The target, a sensor of an ECF-type sigma factor from Cytophagales (possibly one domain of the protein), had the sequence: MKNLLIILALTLSTATMAQQRQTSIRQQGTSIDKEKLESARIAFITNRLSLTPGQAEKFWPLYNQNMQKRRELMREMSKINRMDVKEITEKNATELINRKLDIQQNLLDIEKTFMKEIIEVITPSQALQLGGVNRDFTRQLYRMQGDSRDRRHSN

The starting design, a 93-residue minibinder, had the sequence: WKPRLRIFAEIVEYFKREIEEMAGEGDDDEADDFLFDAEEMLHNMLDVLEEEAEENKGDEEARRALRELMQYVRHVLSLIDSAEFIRSARSKK

Computed backbone of the complex, before any changes:
């Protein structure tokens, strides 16, 4: 882009501050890591669904089991999607098509089974809120750094 | 918007570092699970940044910073594709 150098110069000023912050995080090694993100996600979802301690104790093992089952199937799907075209024959293409359809069916079955299990632990209203919860978490992480509470005089 | 972009930049840099380490490591299911989760969150981050860019139409400095961070997020997503390719080639092929 012809204006890329001008944009980079302005961005470098902002990026330099971000790079300095990122460098400090790496040297300290503790500001953002897998455990902190997971703890924040657990806290967010627990609060979002208003889980009681008893509900949370039973919910999280089931939710994590479900996510693990989904990841395993999605990983197999991804391996099929990444196959080199040269490795595909007419015979194995048929098998791969059928396997992808089986994975899609299994993903639906896993979701149905999970919903039946989870509504024994939380309410159906709480279970319905699980859709989009990870998007909501990501949005909350972004908004927590801004002062969105200034809309009221009390804040 | 500056503090909000900073936290996202920190998270994206964390993902970039972990993804690059996994591309150099051996194959295991935990690494693949991390890559899957990271990809989902990075896509959610793009959606949030797109919403913010629309809400800041009158602030060109903010919009430019948002677009650059989105470009960086897309770069890190491309590193996931590269990491999955390398790991797939080392696993059974």

The site was largely helical and rich in arginine. The binder's first helix set F8 against target T138 and Y142, and I11, Y14 and F15 against the region from target I32 to L37. Its second helix ran from target Q68, R71 and R75 to R135, R139 and Y142, while E84 on its third helix paired with target R82. All structures and outcomes described here were computed, and no affinity was measured.

## Trial 1

L5Q + F8H ranked far worse than the starting design. Both positions, in the binder's first helix, had offered nonpolar surface to target Y142. Q5 lost that contact. H8 stayed against Y142 and hydrogen-bonded to its backbone, but let go of target T138 as the binder shifted. The new bond was probably a poor exchange for hydrophobic packing, and the starting design remained the running best.

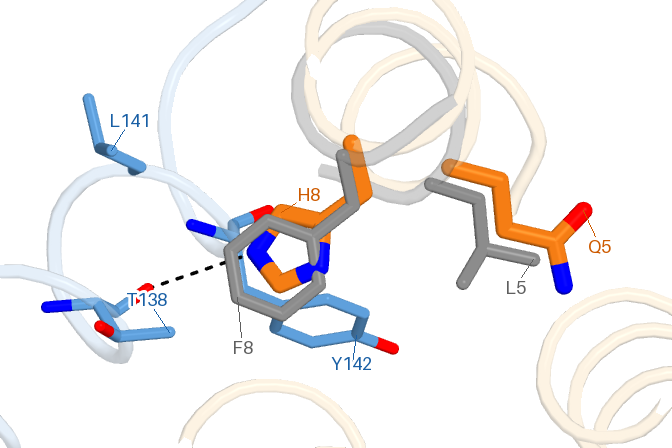
L5Q and F8H near target T138, L141 and Y142, with the old binder superposed on the new pose, old side chains in gray, new ones in orange and target residues in blue. Only one of the repeated predictions is pictured each time, with dashes for its possible hydrogen bonds; some don't hold up in repeat predictions, and the text doesn't count them.

## Trial 2

With M45K + E51S, predicted binding was far weaker. In the second helix, M45 had rested against target T138 and E51 had formed a salt bridge with target R139. The variant could not be placed reliably on the target, so its contacts were unknown. A charge replacing nonpolar methionine, the removal of the acid, or both could have been responsible.

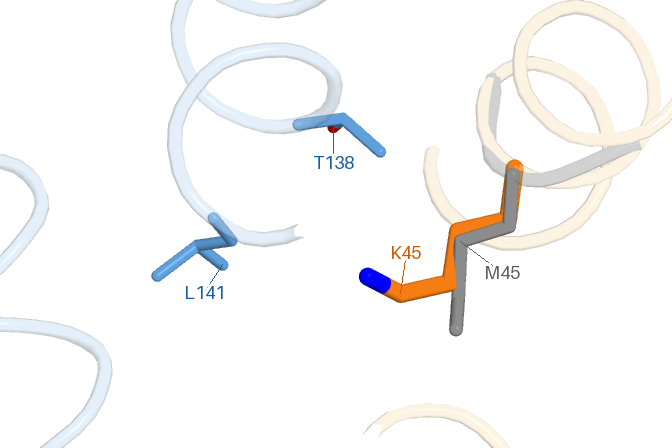
M45K near target T138 and L141, with the variant superposed on the earlier design's pose.

## Trial 3

D29Q + D33N ranked better and became the running best. In the second helix, D29 had only grazed target R75, whereas the longer, neutral Q29 hydrogen-bonded to target E72. N33 kept the aspartate's hydrogen bond to target Q68 and its contact with R71, but gave up the salt bridge to R75. Amides can both donate and accept hydrogen bonds, which may have suited this patch of mixed charge. Neither substitution was tested alone.

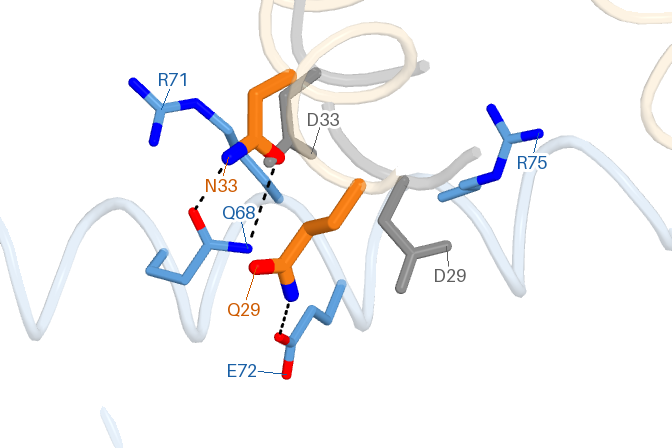
D29Q and D33N beside target Q68, R71, E72 and R75.

## Trial 4

Computed binding went down with F8Y + N33S. Y8 retained the contacts with target T138 and Y142, reached L141 and hydrogen-bonded to the T138 backbone. The shorter S33, however, lost the bond to target Q68 and scarcely reached R71. This made position 33 the likelier cause, although an extra hydroxyl at position 8 might also have been costly.

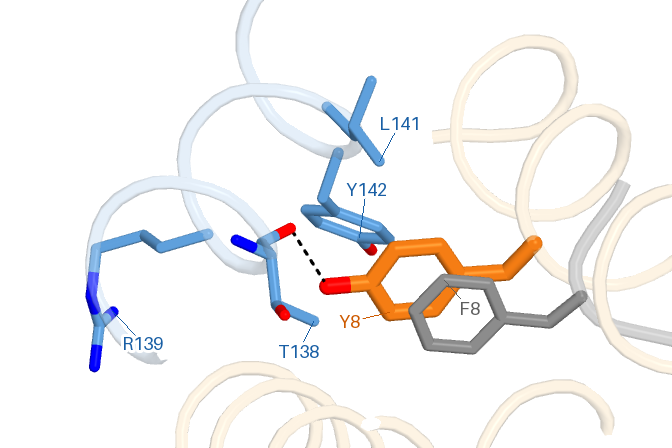
F8Y among target T138, R139, L141 and Y142.

## Trial 5

D37G + D47Y ranked far below the running best. Glycine removed the second helix's salt bridge to target R71, and the binder's nearby N33 lost its hold on Q68 and R71. Y47 lay against target R135, where D47 had made no lasting contact in the running best. That addition apparently could not offset the losses, and glycine's flexibility may also have loosened the helix.

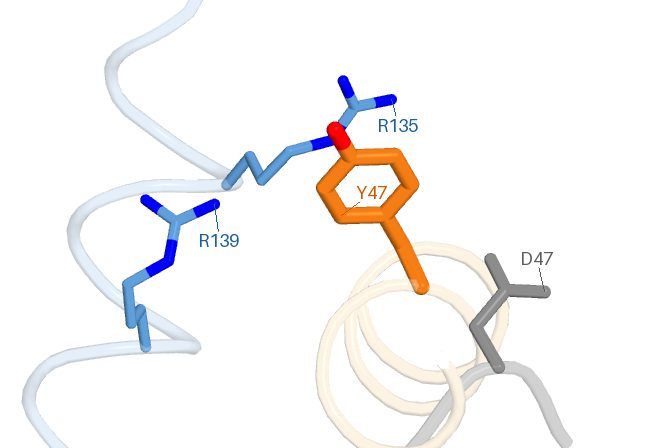
D47Y beside target R135 and R139.

## Trial 6

M45T + R87D made predicted binding much weaker. Replacing R87 in the third helix removed a positive charge close to target R75, which should have been favorable, but D87 found no partner. T45 lost methionine's contact with target T138. The binder moved, and its L5 and Q29 parted from target Y142 and E72, respectively. Short, branched threonine suits helices poorly and was a plausible cause, though not an isolated one.

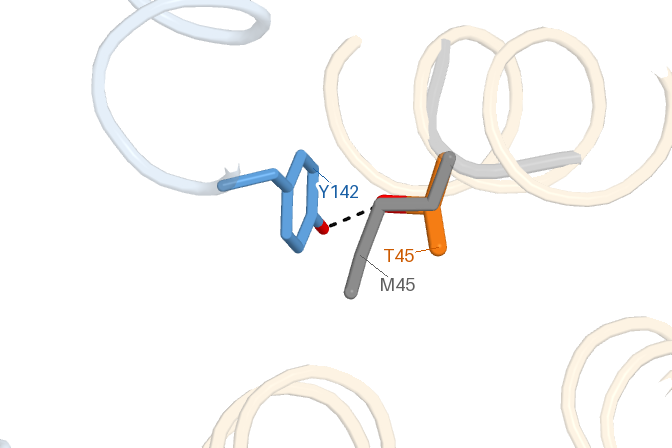
M45T and target Y142, with the old binder superposed on the new pose.

## Trial 7

Computed binding went up with A62L + S88D, and the pair was carried forward as the new running best. Both lay in the third helix. S88 had only brushed target K79, while D88 lay against it and formed a salt bridge with target R82, a bridge that the binder's D81 lost. An acid facing these basic residues was the most direct explanation. Position 62 made no lasting target contact before or after, but an indirect benefit from leucine remained possible.

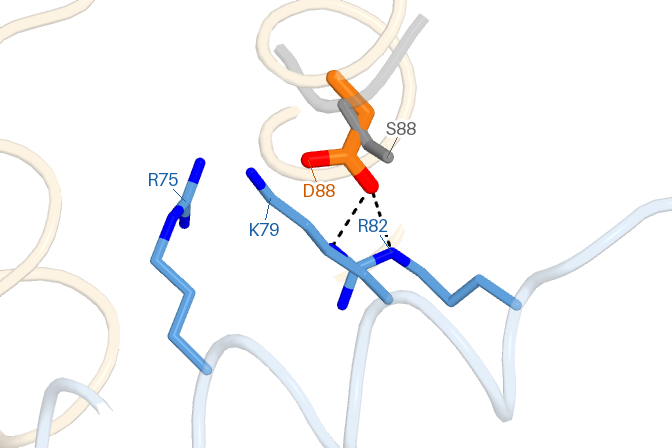
S88D beside target R75, K79 and R82.

## Trial 8

E52Q + E68R left the ranking essentially unchanged, so neither was kept. Like the glutamate it replaced in the second helix, Q52 lay against target Y142 and hydrogen-bonded to it, suggesting that the charge was dispensable. Binder position 68 stayed clear of the target. The first helix gained contact with target L141 while loosening from Q145.

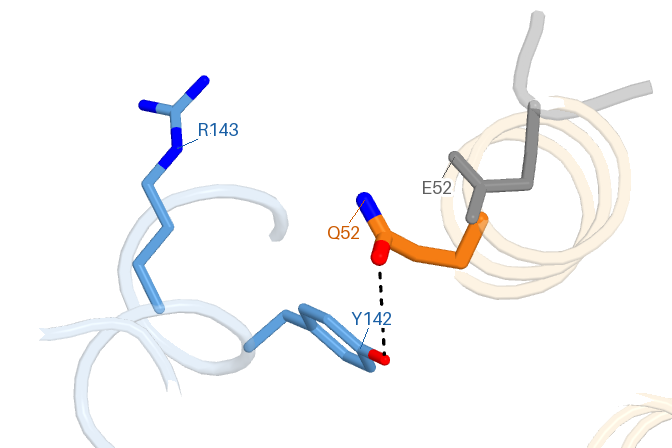
E52Q beside target Y142 and R143.

## Trial 9

Predicted binding held about level with E52Q + F85D. This time Q52 touched target Y142 without a hydrogen bond. In the third helix, D85 made a salt bridge with target R82, which F85 had hardly reached, but the binder shifted and its E84 lost a bridge to target R75. With E84 and D88 already serving R82, another acid may have had little to add.

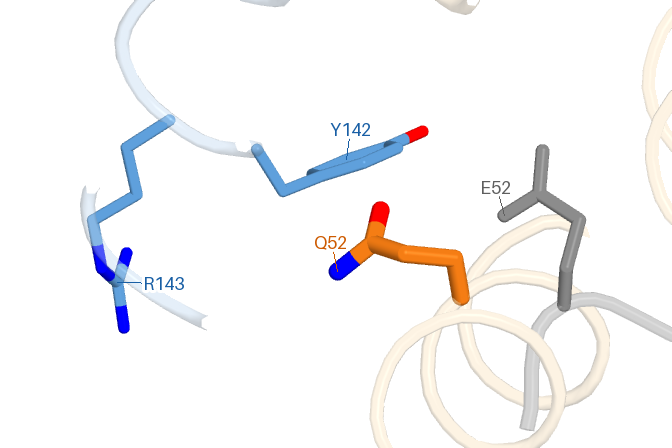
E52Q with target Y142 and R143.

## Trial 10

E52Q + D81N ranked about even with the running best. Q52 again kept its contact with target Y142 but not the hydrogen bond, in a somewhat altered pose. N81, in the third helix, only grazed target R82. Because D81 no longer had a lasting partner, neutralizing it probably sacrificed little.

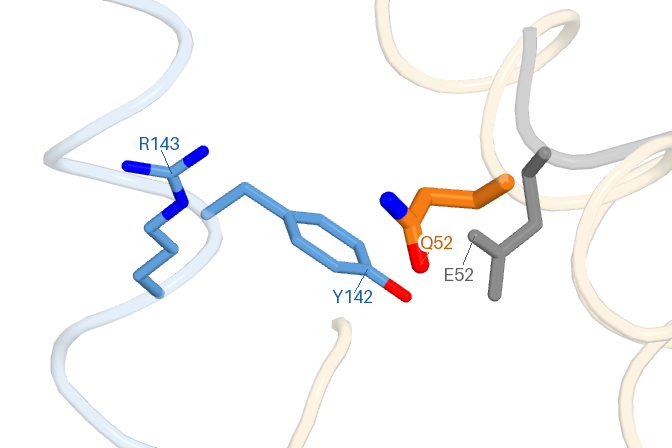
E52Q next to target Y142 and R143.

## Trial 11

G24K + D81N produced no clear change in computed binding. Binder position 24 lay in a loop and did not engage the target as glycine or lysine. N81 again brushed target R82, and the binder's F85 settled against that arginine. Both substitutions appeared too peripheral to matter.

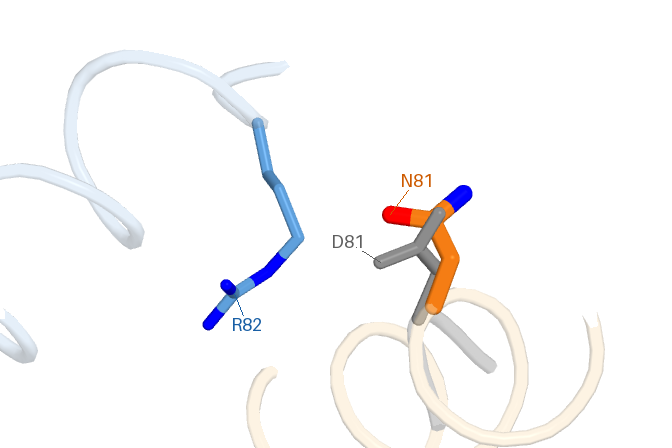
D81N near target R82.

## Trial 12

F8E + N33Y ranked far worse, and no dependable arrangement of the complex emerged. The first substitution put a charge where phenylalanine had covered target T138 and Y142. The second put a bulky ring where a small amide had bonded to target Q68 beside R71. Either could have disrupted the fit.

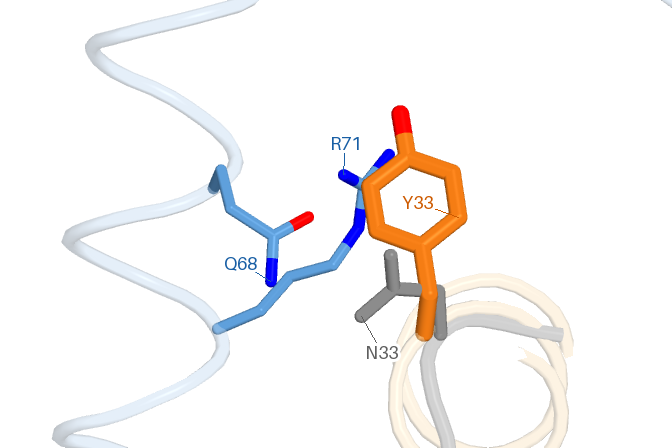
N33Y near target Q68 and R71, with the variant superposed on the earlier design's pose.

## Trial 13

Predicted binding was weaker with E52Y + D81K. Y52 still touched target Y142 but lacked the hydrogen bond, and K81 made no lasting contact. The binder shifted, losing the bridge from its E84 to target R75. Both losses had been tolerated in trial 9, so the contacts did not explain the decline. Tyrosine's bulk or lysine's charge near a basic patch may have contributed.

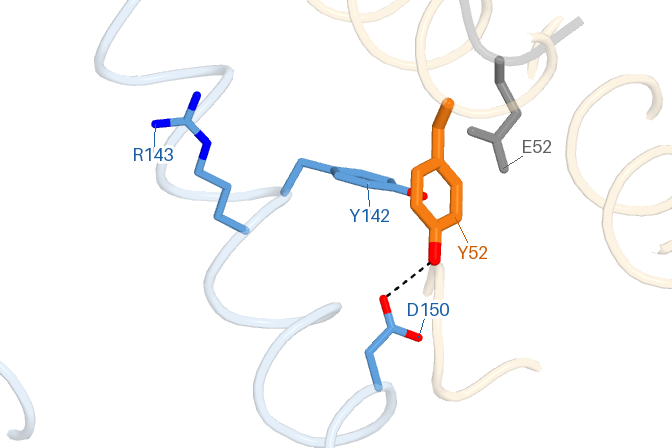
E52Y beside target Y142, R143 and D150.

## Trial 14

A9V + E52Q ranked neither better nor worse. Position 9, in the first helix, made no lasting target contact with either side chain, and Q52 stayed against target Y142 without its hydrogen bond. As the binder resettled, its F8, M41 and M45 gained contacts with target L141, F137 and T138, respectively, to no evident advantage.

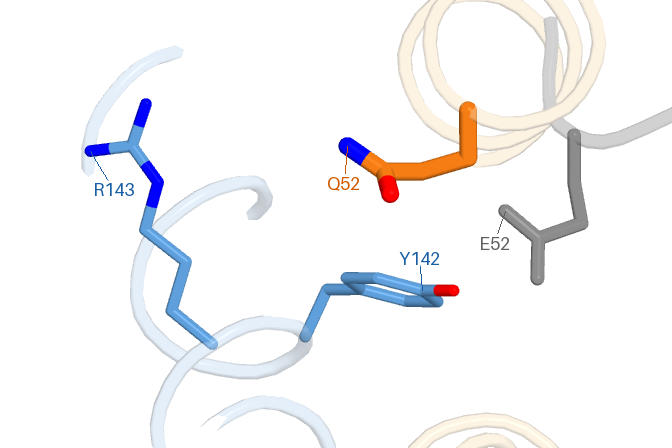
E52Q alongside target Y142 and R143.

## Trial 15

Computed binding stayed much the same with D32Y + E55A. In the second helix, Y32 replaced a salt bridge to target R75 with a hydrogen bond and still lay against the arginine. A55 gave up only a marginal contact with target R143. The binder moved and shed polar contacts with target E72 and K34, while gaining packing at L37 and T138. These changes may have roughly balanced.

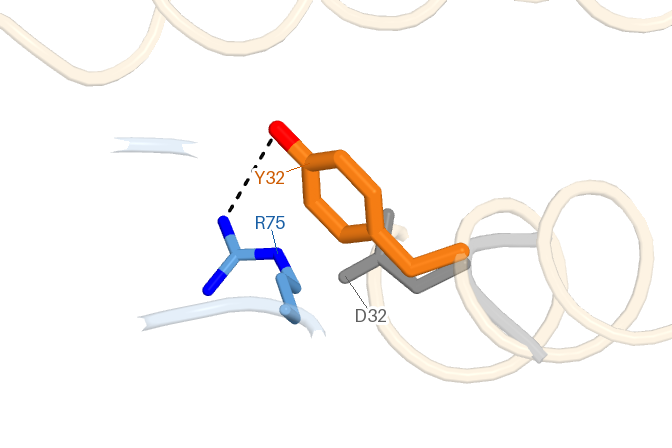
D32Y beside target R75, with the old binder superposed on the new pose.

## Trial 16

Y14E + D32Q ranked worse. Y14, in the first helix, had spread across target I32, D33 and K34 and hydrogen-bonded to the K34 backbone. In the shifted complex, E14 touched only D33, a fellow acid. Q32 stayed against target R75 without the salt bridge. Since that bridge had been expendable in trial 15, losing the ring at position 14 was the likelier cause, though Q32 also lacked the hydrogen bond that Y32 had made.

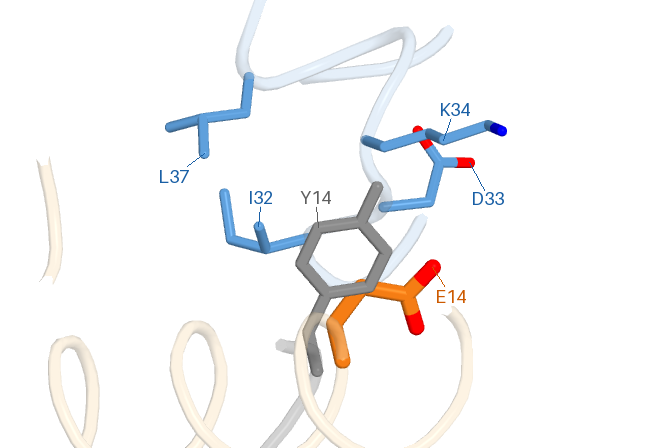
Y14E beside target I32, D33, K34 and L37.

## Trial 17

M45Q + E51Y lowered computed binding. E51 had formed salt bridges with target R139 and R143, whereas Y51 only skimmed R143. The binder shifted, and its E52 lost the hydrogen bond to target Y142. Position 45 grazed target T138 both before and after. The missing charge pairs offered a ready explanation, but every variant that replaced M45 had fared poorly, so methionine may also have supported the binder's own fold.

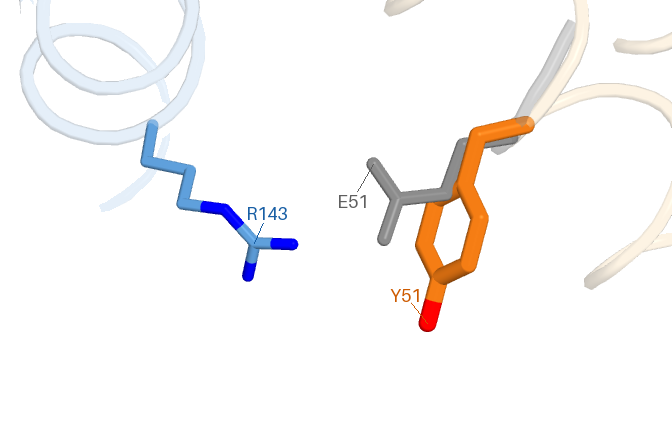
E51Y near target R143, with the old binder superposed on the new pose.

## Trial 18

R4Q + D81N ranked about the same as the running best and was not kept. R4, early in the first helix, had touched target Y142, R143 and Q145 and hydrogen-bonded to the R143 backbone. Q4 only brushed Y142 and Q145, and N81 again grazed target R82. The binder shifted so that its I7 and F8 reached target L141, and I7 also reached M144, perhaps compensating for the arginine's lost contacts.

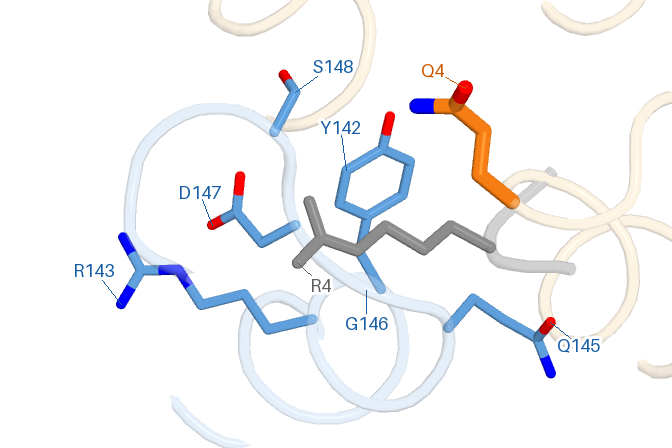
R4Q near target Y142, R143, Q145, G146, D147 and S148.

## What the target wanted

The best design overall came from trial 7. It carried D29Q + D33N + A62L + S88D, ranked better than the start and had a confidently predicted interface.

Its sequence was: WKPRLRIFAEIVEYFKREIEEMAGEGDDQEADNFLFDAEEMLHNMLDVLEEEAEENKGDEELRRALRELMQYVRHVLSLIDSAEFIRDARSKK

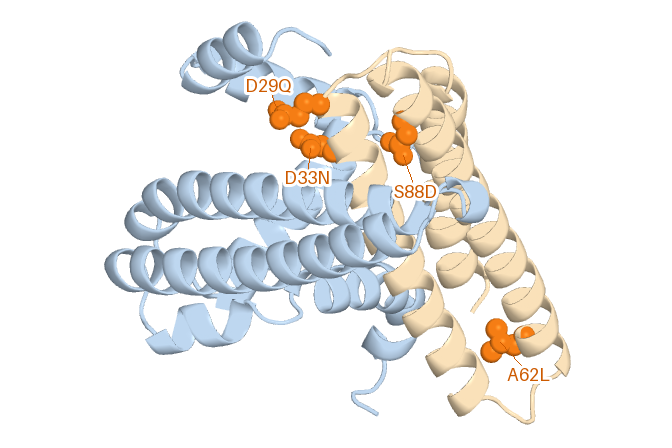
The final complex, with the target in pale blue, the binder in pale orange and side chains that differ from the start as orange spheres.

Because substitutions came in pairs, the preferences of single positions remained inferences. In the first helix, the predictions favored hydrophobic and aromatic side chains: L5 against target Y142, F8 across T138 and Y142, and Y14 over I32 to K34. In the second, they favored amides at binder positions 29 and 33, facing target E72 and Q68, and retention of M45. They also favored well-placed acids, with D37 at target R71, E51 at R139 and R143, and the third helix's E84 and D88 around R75, K79 and R82.

The predictions tolerated glutamine at binder positions 4 and 52, tyrosine at 32 and asparagine at 81, and a further acid at 85 brought no gain. They argued against polar or charged replacements at 5, 8, 14 and 45, a much smaller or larger side chain at 33, and removal of the acids at 37 and 51. Overall, they favored a binder that kept the target's nonpolar surface covered and met its arginines with acids that could reach them.